# Mutations in a nanobody against a Klebsiella putative quinol monooxygenase

The target is a putative quinol monooxygenase from Klebsiella.

Target sequence, possibly a single domain: MNINIVVFIYPEESFFDEMIFLFKKLKHQTDKEDGCLQFDVYLHEEKFILIEKWENQQSIDTHMSKDYTQNFIGDTKPHIIKTEVYRLKGL

Starting nanobody, numbered sequentially along the chain: QVQLVESGGGLVQAGGSLRLSCAASGFSISNYWSYWYRQAPGKEREWVAAINGGNGNTRYADSVKGRFTISRDNAKNTVYLQMNSLKPEDTAVYYCNVSTWSGTDPGPDYWGQGTQVTVSA

This is the structural model for those sequences.
């Protein structure tokens, strides 16, 4: 059963442009993953919104094990004010 | 029960060295990024250094590059901060932090109680 996720990421204002660059890199690599069905990143006001769809939990676990995913986390976490993550249930 | 306990702080003269430790229990540091932050009196908390528990990759704030080294020992479940060439502006309470965010679930942020570092002129 496919897994649908929305993520809201609120960076420090001074890091916003760097975050755009880092998200573009992350999306480029993530789109190549076999179990990644959707990985889209949008802007709205002071936050980024990620719309994600994964084939299964193993696909997400694999994504989290990737060096580029871990590098993104290490580069960005000190500059993020707040993160919200919702696993969505389809109607 | 998850716990982070910092130790190794103290009083040192400028140019000196200290080594901080952060002992973790209740989870494995090998699965997460571990961080050092510091907060000087009247200042906002600032990030200092980070290490990936799995692959050992490190990151440093510009203010400490070349002077501080973050490391970890996964067998002891402990993160270290070696601080060399200390300056009075390094005076702060140093906090250990581990983020367990998994990308699908915002895991809790764990914080230690802090350890005081004082660098005299």
């Amino acid at each position: 059963m496919n897994i649908n996720i929305v993520v809201f990421i609120y960076p420090e204002e001074s890091f916003f442009d760097e975050m755009i660059f880092l998200f573009k890199k992350l999306k480029h690599q993530t789109d190549k993953e076999d179990g990644c069905l959707q990985f889209d990143v949008y802007l709205h006001e002071e936050k980024f919104i990620l719309i994600e769809k994964w084939e299964n939990q193993q696909s997400i676990d694999t994504h989290m094990s990737k060096d580029y995913t871990q590098n993104f986390i290490g580069d960005t976490k000190p500059h993020i004010i707040k993160t919200e993550v919702y696993r969505l249930k389809g109607l | 029960q998850v716990q982070l306990v910092e130790s190794g702080g103290g009083l040192v003269q400028a140019g000196g060295s200290l080594r901080l430790s952060c002992a973790a229990s209740g989870f494995s540091i090998s699965n997460y990024w571990s961080y050092w932050y510091r907060q000087a009196p009247g200042k906002e908390r600032e990030w200092v250094a980070a290490i990936n528990g799995g692959n050992g990759n490190t990151r440093y704030a510009d203010s400490v590059k070349g002077r501080f080294t973050i490391s970890r020992d996964n067998a002891k479940n402990t993160v270290y901060l070696q601080m060399n060439s200390l300056k009075p502006e390094d005076t702060a309470v140093y906090y250990c932090n581990v983020s367990t965010w998994s990308g699908t679930d915002p895991g809790p942020d764990y914080w230690g109680q802090g350890t005081q570092v004082t660098v005299s002129a």

All structures and effects on binding described here are a model's plausible estimates, and none has been measured.

## W to Q at position 33

The first trial changes W to Q at position 33, in CDR1, and is predicted to weaken binding greatly. The binder's W33 hydrogen-bonds to the target's Q70, including its backbone, and lies against Q70, I73 and G74. The variant cannot be placed reliably, perhaps because glutamine lacks the broad ring that covers this helix. The starting design remains the reference, the best design so far.

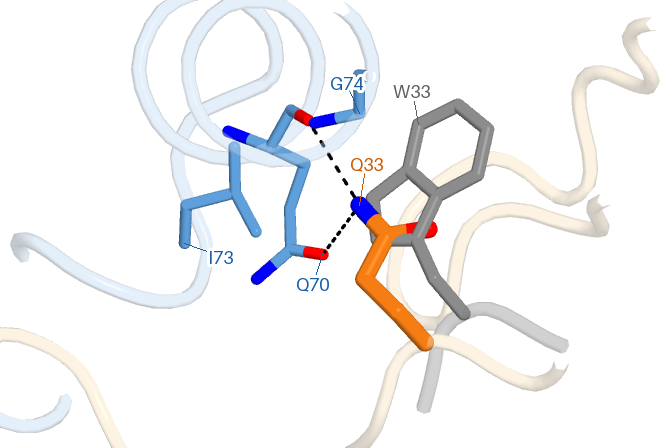
W to Q at position 33, with the old side chain in gray, the new in orange and target residues Q70, I73 and G74 in blue. Each close-up shows one of several predicted models, with close polar atoms joined by dashes; the text goes by what most predictions agree on, which may be fewer bonds.

## R to S at position 59

With R to S at position 59, in CDR2, the nanobody is far less likely to bind, by the model. Arginine forms a hydrogen bond with the target's N71 and a salt bridge with its D75. Serine is short and uncharged, and the variant's position on the target becomes uncertain.

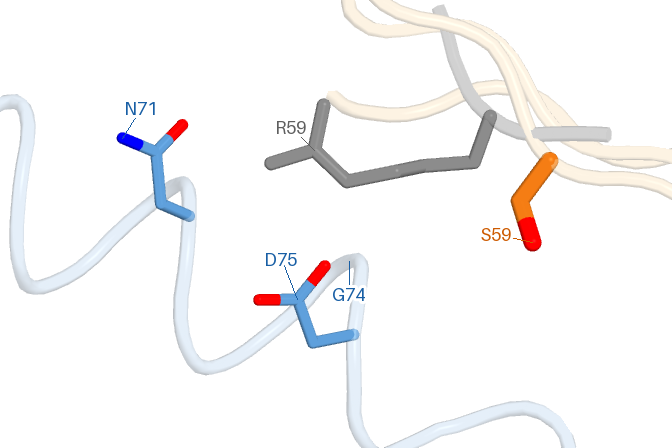
R to S at position 59, near target N71, G74 and D75.

## R to Y at position 59

Changing R to Y at position 59 also weakens predicted binding sharply, again without a dependable pose. Tyrosine offers bulk and a hydroxyl group, so both failures suggest that the target's D75 favors a positive partner. Arginine stays.

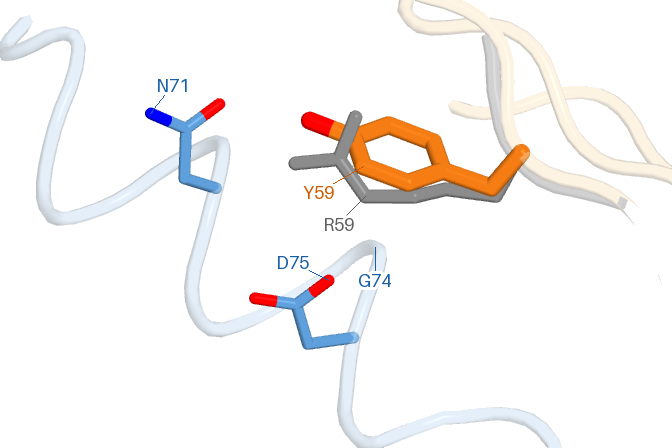
R to Y at position 59, overlaid on the earlier design's pose beside target N71, G74 and D75.

## T to Q at position 104 and P to E at position 108

Together, T to Q at position 104 and P to E at position 108, both in CDR3, are predicted to strengthen binding. Glutamine keeps threonine's contacts with the target's I5 and I60 and adds a hydrogen bond to its E52. Neither residue at position 108 touches the target consistently. The added bond may help, although neither mutation is tested alone. Both enter the reference.

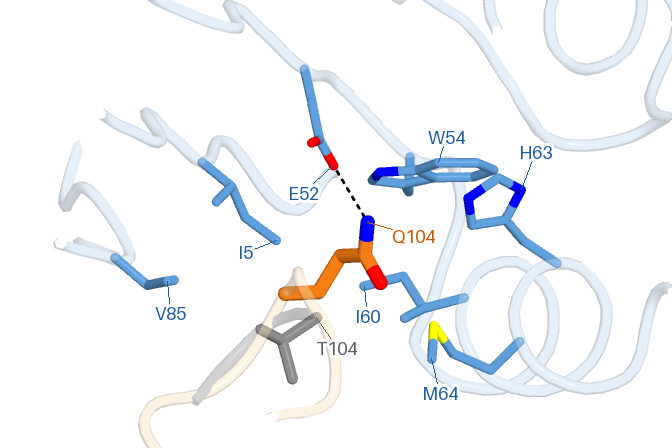
T to Q at position 104, among target residues including I5, E52 and I60.

## W to S at position 101, G to L at position 103 and Q to V at position 104

This trial combines W to S at position 101, G to L at position 103 and Q to V at position 104, and the model finds binding far more likely. Where glycine only grazes the target, leucine reaches its hydrophobic I9, L50 and F72. Valine gives up the bond to target E52 but keeps I5 and I60, adds M64 and hydrogen-bonds through its backbone to R87. Serine loses tryptophan's contact with target T83. Burial of nonpolar surface plausibly outweighs the losses, and all three mutations are carried forward.

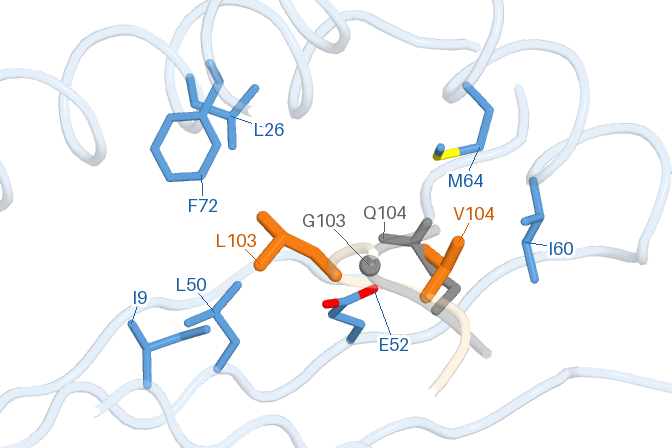
Q to V at position 104 and G to L at position 103, with target residues including I9, L50, I60, M64 and F72.

## P to T at position 106

P to T at position 106, in CDR3, leaves predicted binding essentially unchanged. Proline rests against the target's V85, whereas threonine hydrogen-bonds to that residue's backbone. The exchange appears even, and the reference keeps proline.

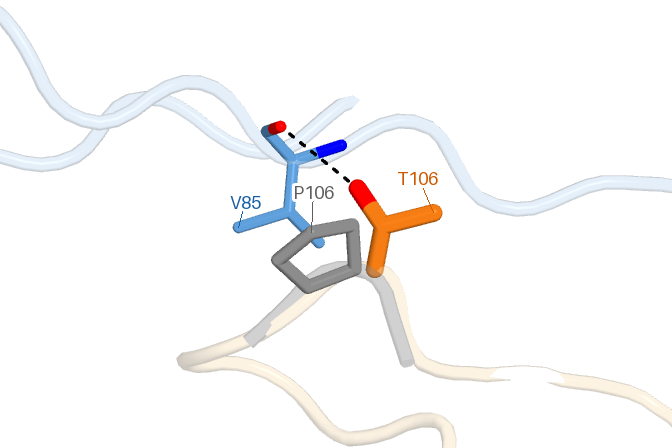
P to T at position 106, beside target V85.

## R to Y at position 59 and D to E at position 105

Pairing R to Y at position 59 with D to E at position 105, in CDR3, makes binding much less likely in the model. Tyrosine lies against the target's G74 and D75 but cannot replace the salt bridge. Glutamate, like aspartate, only brushes the target, and the binder's L103 loses target I9 and L50. The earlier trials at position 59 make the missing charge a likely contributor.

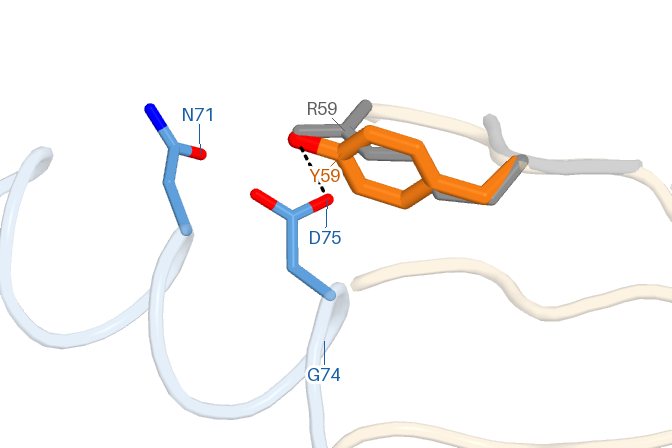
R to Y at position 59, with target N71, G74 and D75.

## Y to L at position 35 and D to Y at position 109

Y to L at position 35, in CDR1, with D to Y at position 109, in CDR3, is predicted to weaken binding. Leucine still meets the target's K77 and P78, but tyrosine at 109 forfeits the salt bridge to K77. That lysine trades hydrogen bonds from the binder's Y37 and N97 for others from its S99 and S101, which may not compensate for the lost charge.

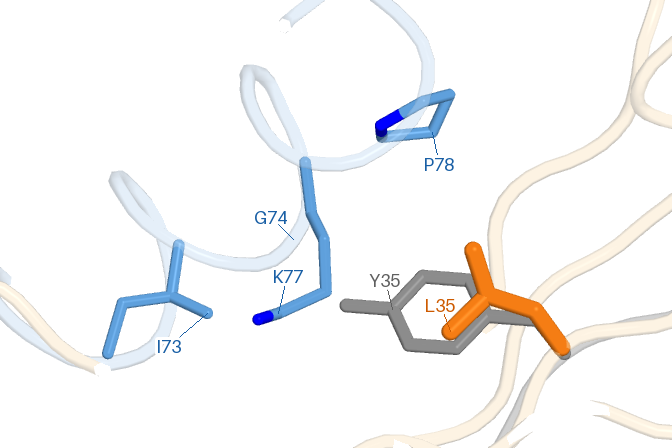
Y to L at position 35, near target I73, G74, K77 and P78.

## Y to Q at position 35, N to Q at position 52 and D to W at position 105

Predicted binding falls steeply with Y to Q at position 35, N to Q at position 52, in CDR2, and D to W at position 105. The binder's Q35 keeps target K77 but loses P78, and its Y37 and N97 no longer bond to K77. Its Q52 preserves the hydrogen bond to target Q70, while its W105 gains target Q57 and R87. Disruption around K77 and P78 may dominate, but the mutations cannot be separated.

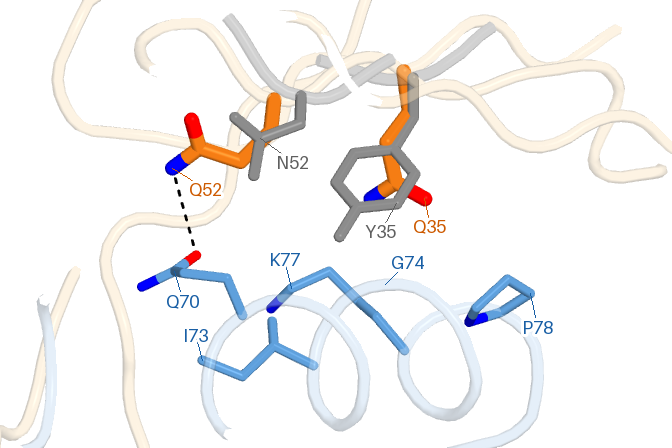
Y to Q at position 35 and N to Q at position 52, with target Q70, I73, G74, K77 and P78.

## N to Y at position 97, P to M at position 106 and D to E at position 109

Three CDR3 mutations, N to Y at position 97, P to M at position 106 and D to E at position 109, leave the modelled likelihood of binding about the same. Tyrosine retains the hydrogen bond to target K77, glutamate retains the salt bridge, and methionine spreads across target T83, E84 and V85. The binder's Y37 loses K77 and its L103 loses I9, so those losses alone probably do not explain the earlier declines. The reference stands.

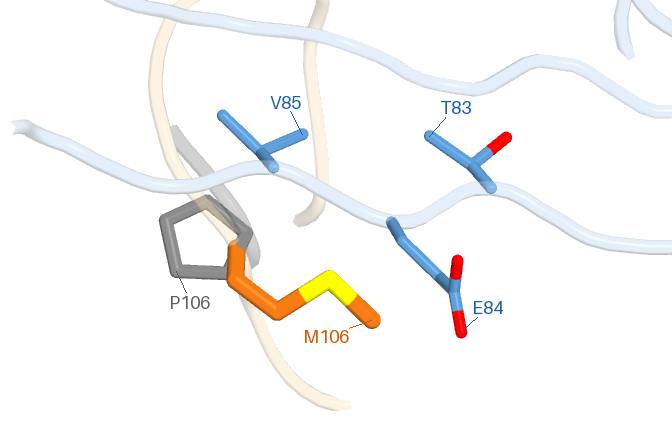
P to M at position 106, along target T83, E84 and V85.

## W to F at position 33 and V to T at position 104

Combining W to F at position 33 with V to T at position 104 is predicted to weaken binding severely. Phenylalanine, smaller and without a ring nitrogen, loses the hydrogen bonds to target Q70 and the contact with I73. Threonine resembles valine in shape but is more polar, and loses target M64. Either could contribute.

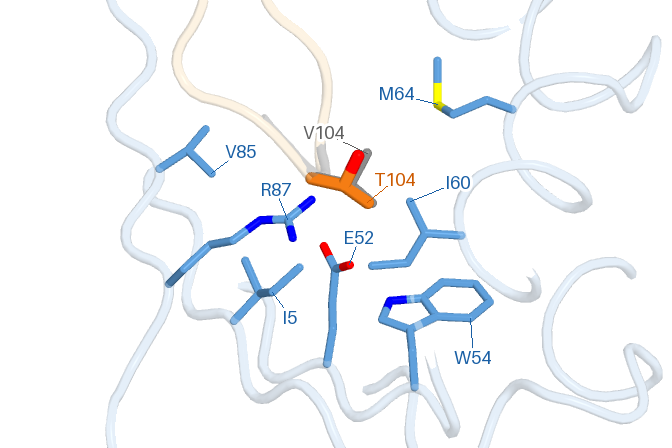
V to T at position 104, among target residues including I5, I60, M64 and R87.

## S to W at position 101

Reverting S to W at position 101 makes the nanobody more likely to bind, by the model. Serine has no lasting contact, whereas tryptophan now nestles among the target's I9, I73, K77, I80 and T83 and hydrogen-bonds to T83. Elsewhere, the binder's W47 gains target H79 and its N57 bonds to target N71. Tryptophan touches more of the target than it did originally, suggesting that the changes at 103 and 104 let it settle differently. This variant becomes the reference.

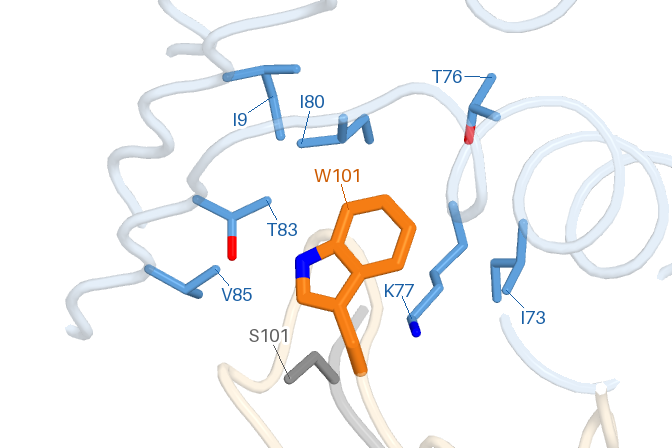
S to W at position 101, with target residues including I9, I73, K77, I80 and T83.

## N to Y at position 52 and S to G at position 99

N to Y at position 52, together with S to G at position 99 in CDR3, lowers the predicted likelihood of binding. Tyrosine touches the target's Q70 without asparagine's hydrogen bond, and glycine gives up serine's contact with target K77. Both losses may matter, and glycine could also loosen the loop.

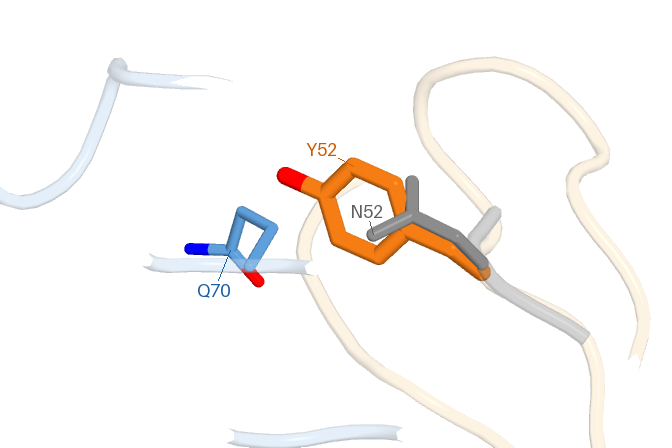
N to Y at position 52, beside target Q70.

## S to L at position 99

On its own, S to L at position 99 is predicted to weaken binding considerably. Leucine still touches the target's K77, but the binder's W101 loses K77, its L103 loses L50 and its W47 loses H79. The larger side chain may push its neighbors out of place.

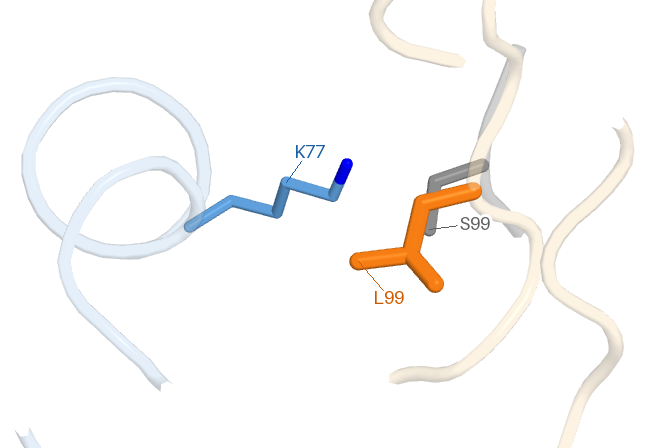
S to L at position 99, beside target K77.

## Y to L at position 35, S to R at position 102 and P to I at position 106

The model rates binding far less likely after Y to L at position 35, S to R at position 102, in CDR3, and P to I at position 106. Leucine now only skims the target's K77 and P78, while arginine and isoleucine preserve contact with its M64 and V85, respectively. The binder's D105 gains a salt bridge to target R87, but its W101 loses the bond to T83 and its L103 loses L50. A poorer fit in both loops is a possible cause.

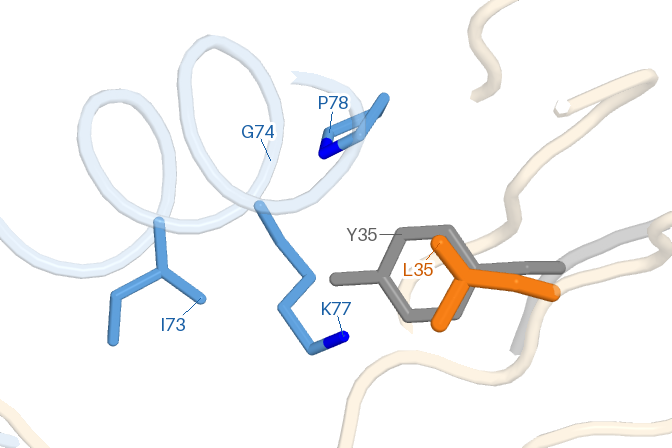
Y to L at position 35, with target I73, G74, K77 and P78.

## S to Y at position 102 and L to Q at position 103

S to Y at position 102 with L to Q at position 103 brings a large drop in predicted binding. Tyrosine hydrogen-bonds to the target's E52 and adds contact with I60, but glutamine leaves target I9, L50 and F72 for M64. The nanobody shifts, losing contacts with target N71, K77 and H79. A polar amide probably suits leucine's hydrophobic site poorly, although the bulky tyrosine may share responsibility.

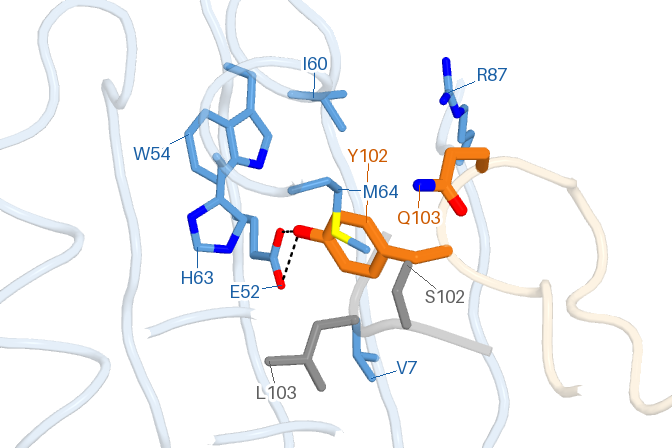
S to Y at position 102 and L to Q at position 103, near target residues including E52, I60 and M64.

## W to N at position 33 and N to H at position 55

With W to N at position 33 and N to H at position 55, in CDR2, binding is predicted to be much weaker. Histidine gains a hydrogen bond to the target's D67, but asparagine at 33 scarcely reaches target Q70, I73 and G74. The binder's N52 also loses its bond to Q70. The uncovered helix is the likelier cause, given the earlier trials at position 33.

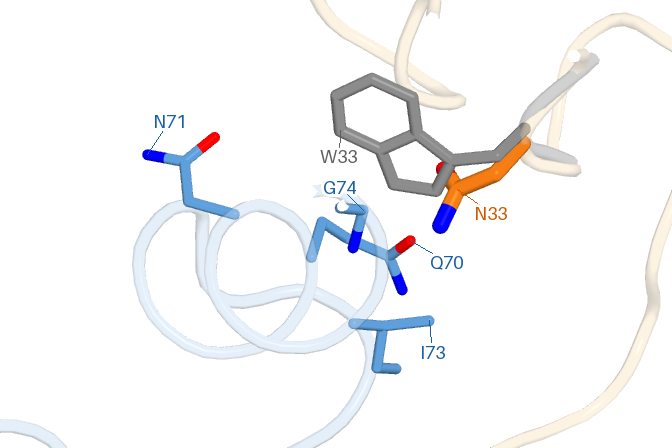
W to N at position 33, facing target Q70, N71, I73 and G74.

## W to K at position 33 and N to Y at position 52

W to K at position 33, paired with N to Y at position 52, is predicted to weaken binding. Lysine keeps contact with the target's Q70, I73 and G74 and still bonds to Q70, though not to its backbone. Tyrosine moves from Q70 to hydrogen-bond with target G74 and D75, while the binder's R59 loses its bond to N71. The preserved coverage and new bonds may explain why this decline is milder than the others involving position 33.

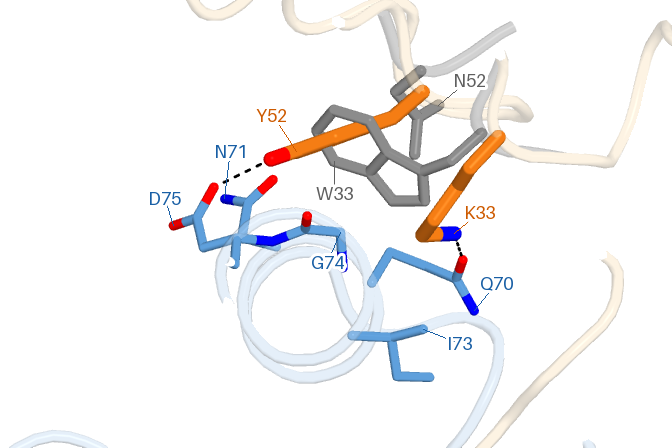
W to K at position 33 and N to Y at position 52, with target Q70, N71, I73, G74 and D75.

## N to R at position 55

N to R at position 55 makes no appreciable difference to predicted binding. Asparagine hardly meets the target's D67, whereas arginine forms a salt bridge with it, bonds to the backbone of target S65 and touches Q70. The contacts do not explain the lack of gain, and the reference is kept.

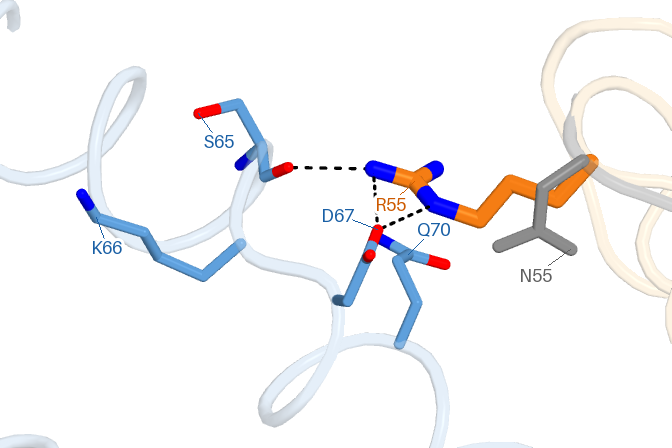
N to R at position 55, near target S65, K66, D67 and Q70.

## The final design

The best design comes from the trial that restores W101. It differs from the start by G to L at position 103, T to V at position 104 and P to E at position 108. It is far more likely to bind, by the model, and its interface is predicted with confidence.

Final sequence: QVQLVESGGGLVQAGGSLRLSCAASGFSISNYWSYWYRQAPGKEREWVAAINGGNGNTRYADSVKGRFTISRDNAKNTVYLQMNSLKPEDTAVYYCNVSTWSLVDPGEDYWGQGTQVTVSA

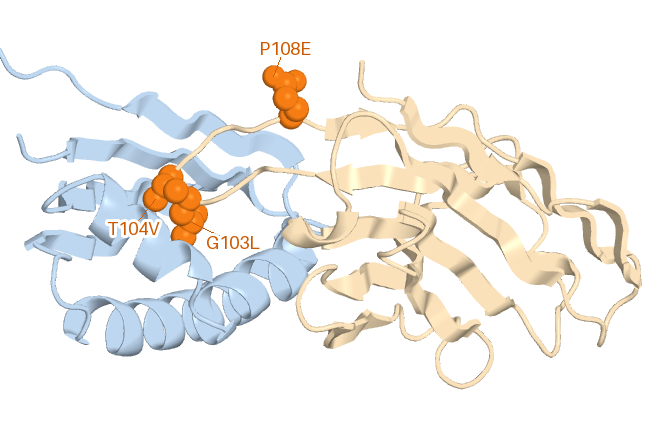
The final complex, with the target in pale blue, the binder in pale orange and side chains that differ from the start as orange spheres.

## What this target wants from a binder

The predictions favor a hydrophobic CDR3 tip: tryptophan at 101 against the target's I9, I73 and I80, leucine at 103 against I9, L50 and F72, and valine at 104 against I5, I60 and M64. Only tryptophan's benefit is shown in isolation.

Along the target's helix from Q70 to K77, they favor a binder with tryptophan at 33 for coverage and hydrogen bonding, asparagine at 52 for Q70, and arginine at 59 for D75. Around target K77 and P78, the preferred residues are tyrosine at 35, a small serine at 99 and an acidic side chain at 109, though the evidence for 35, 52 and 109 comes only from combined mutations.

Binder positions 55 and 106 tolerate the single substitutions tried, without predicted gain. The predictions discourage replacing the binder's W33, removing the charge at 59, adding bulk at 99 and, less certainly, making 103 polar. New contacts elsewhere do not make up for such changes in the model.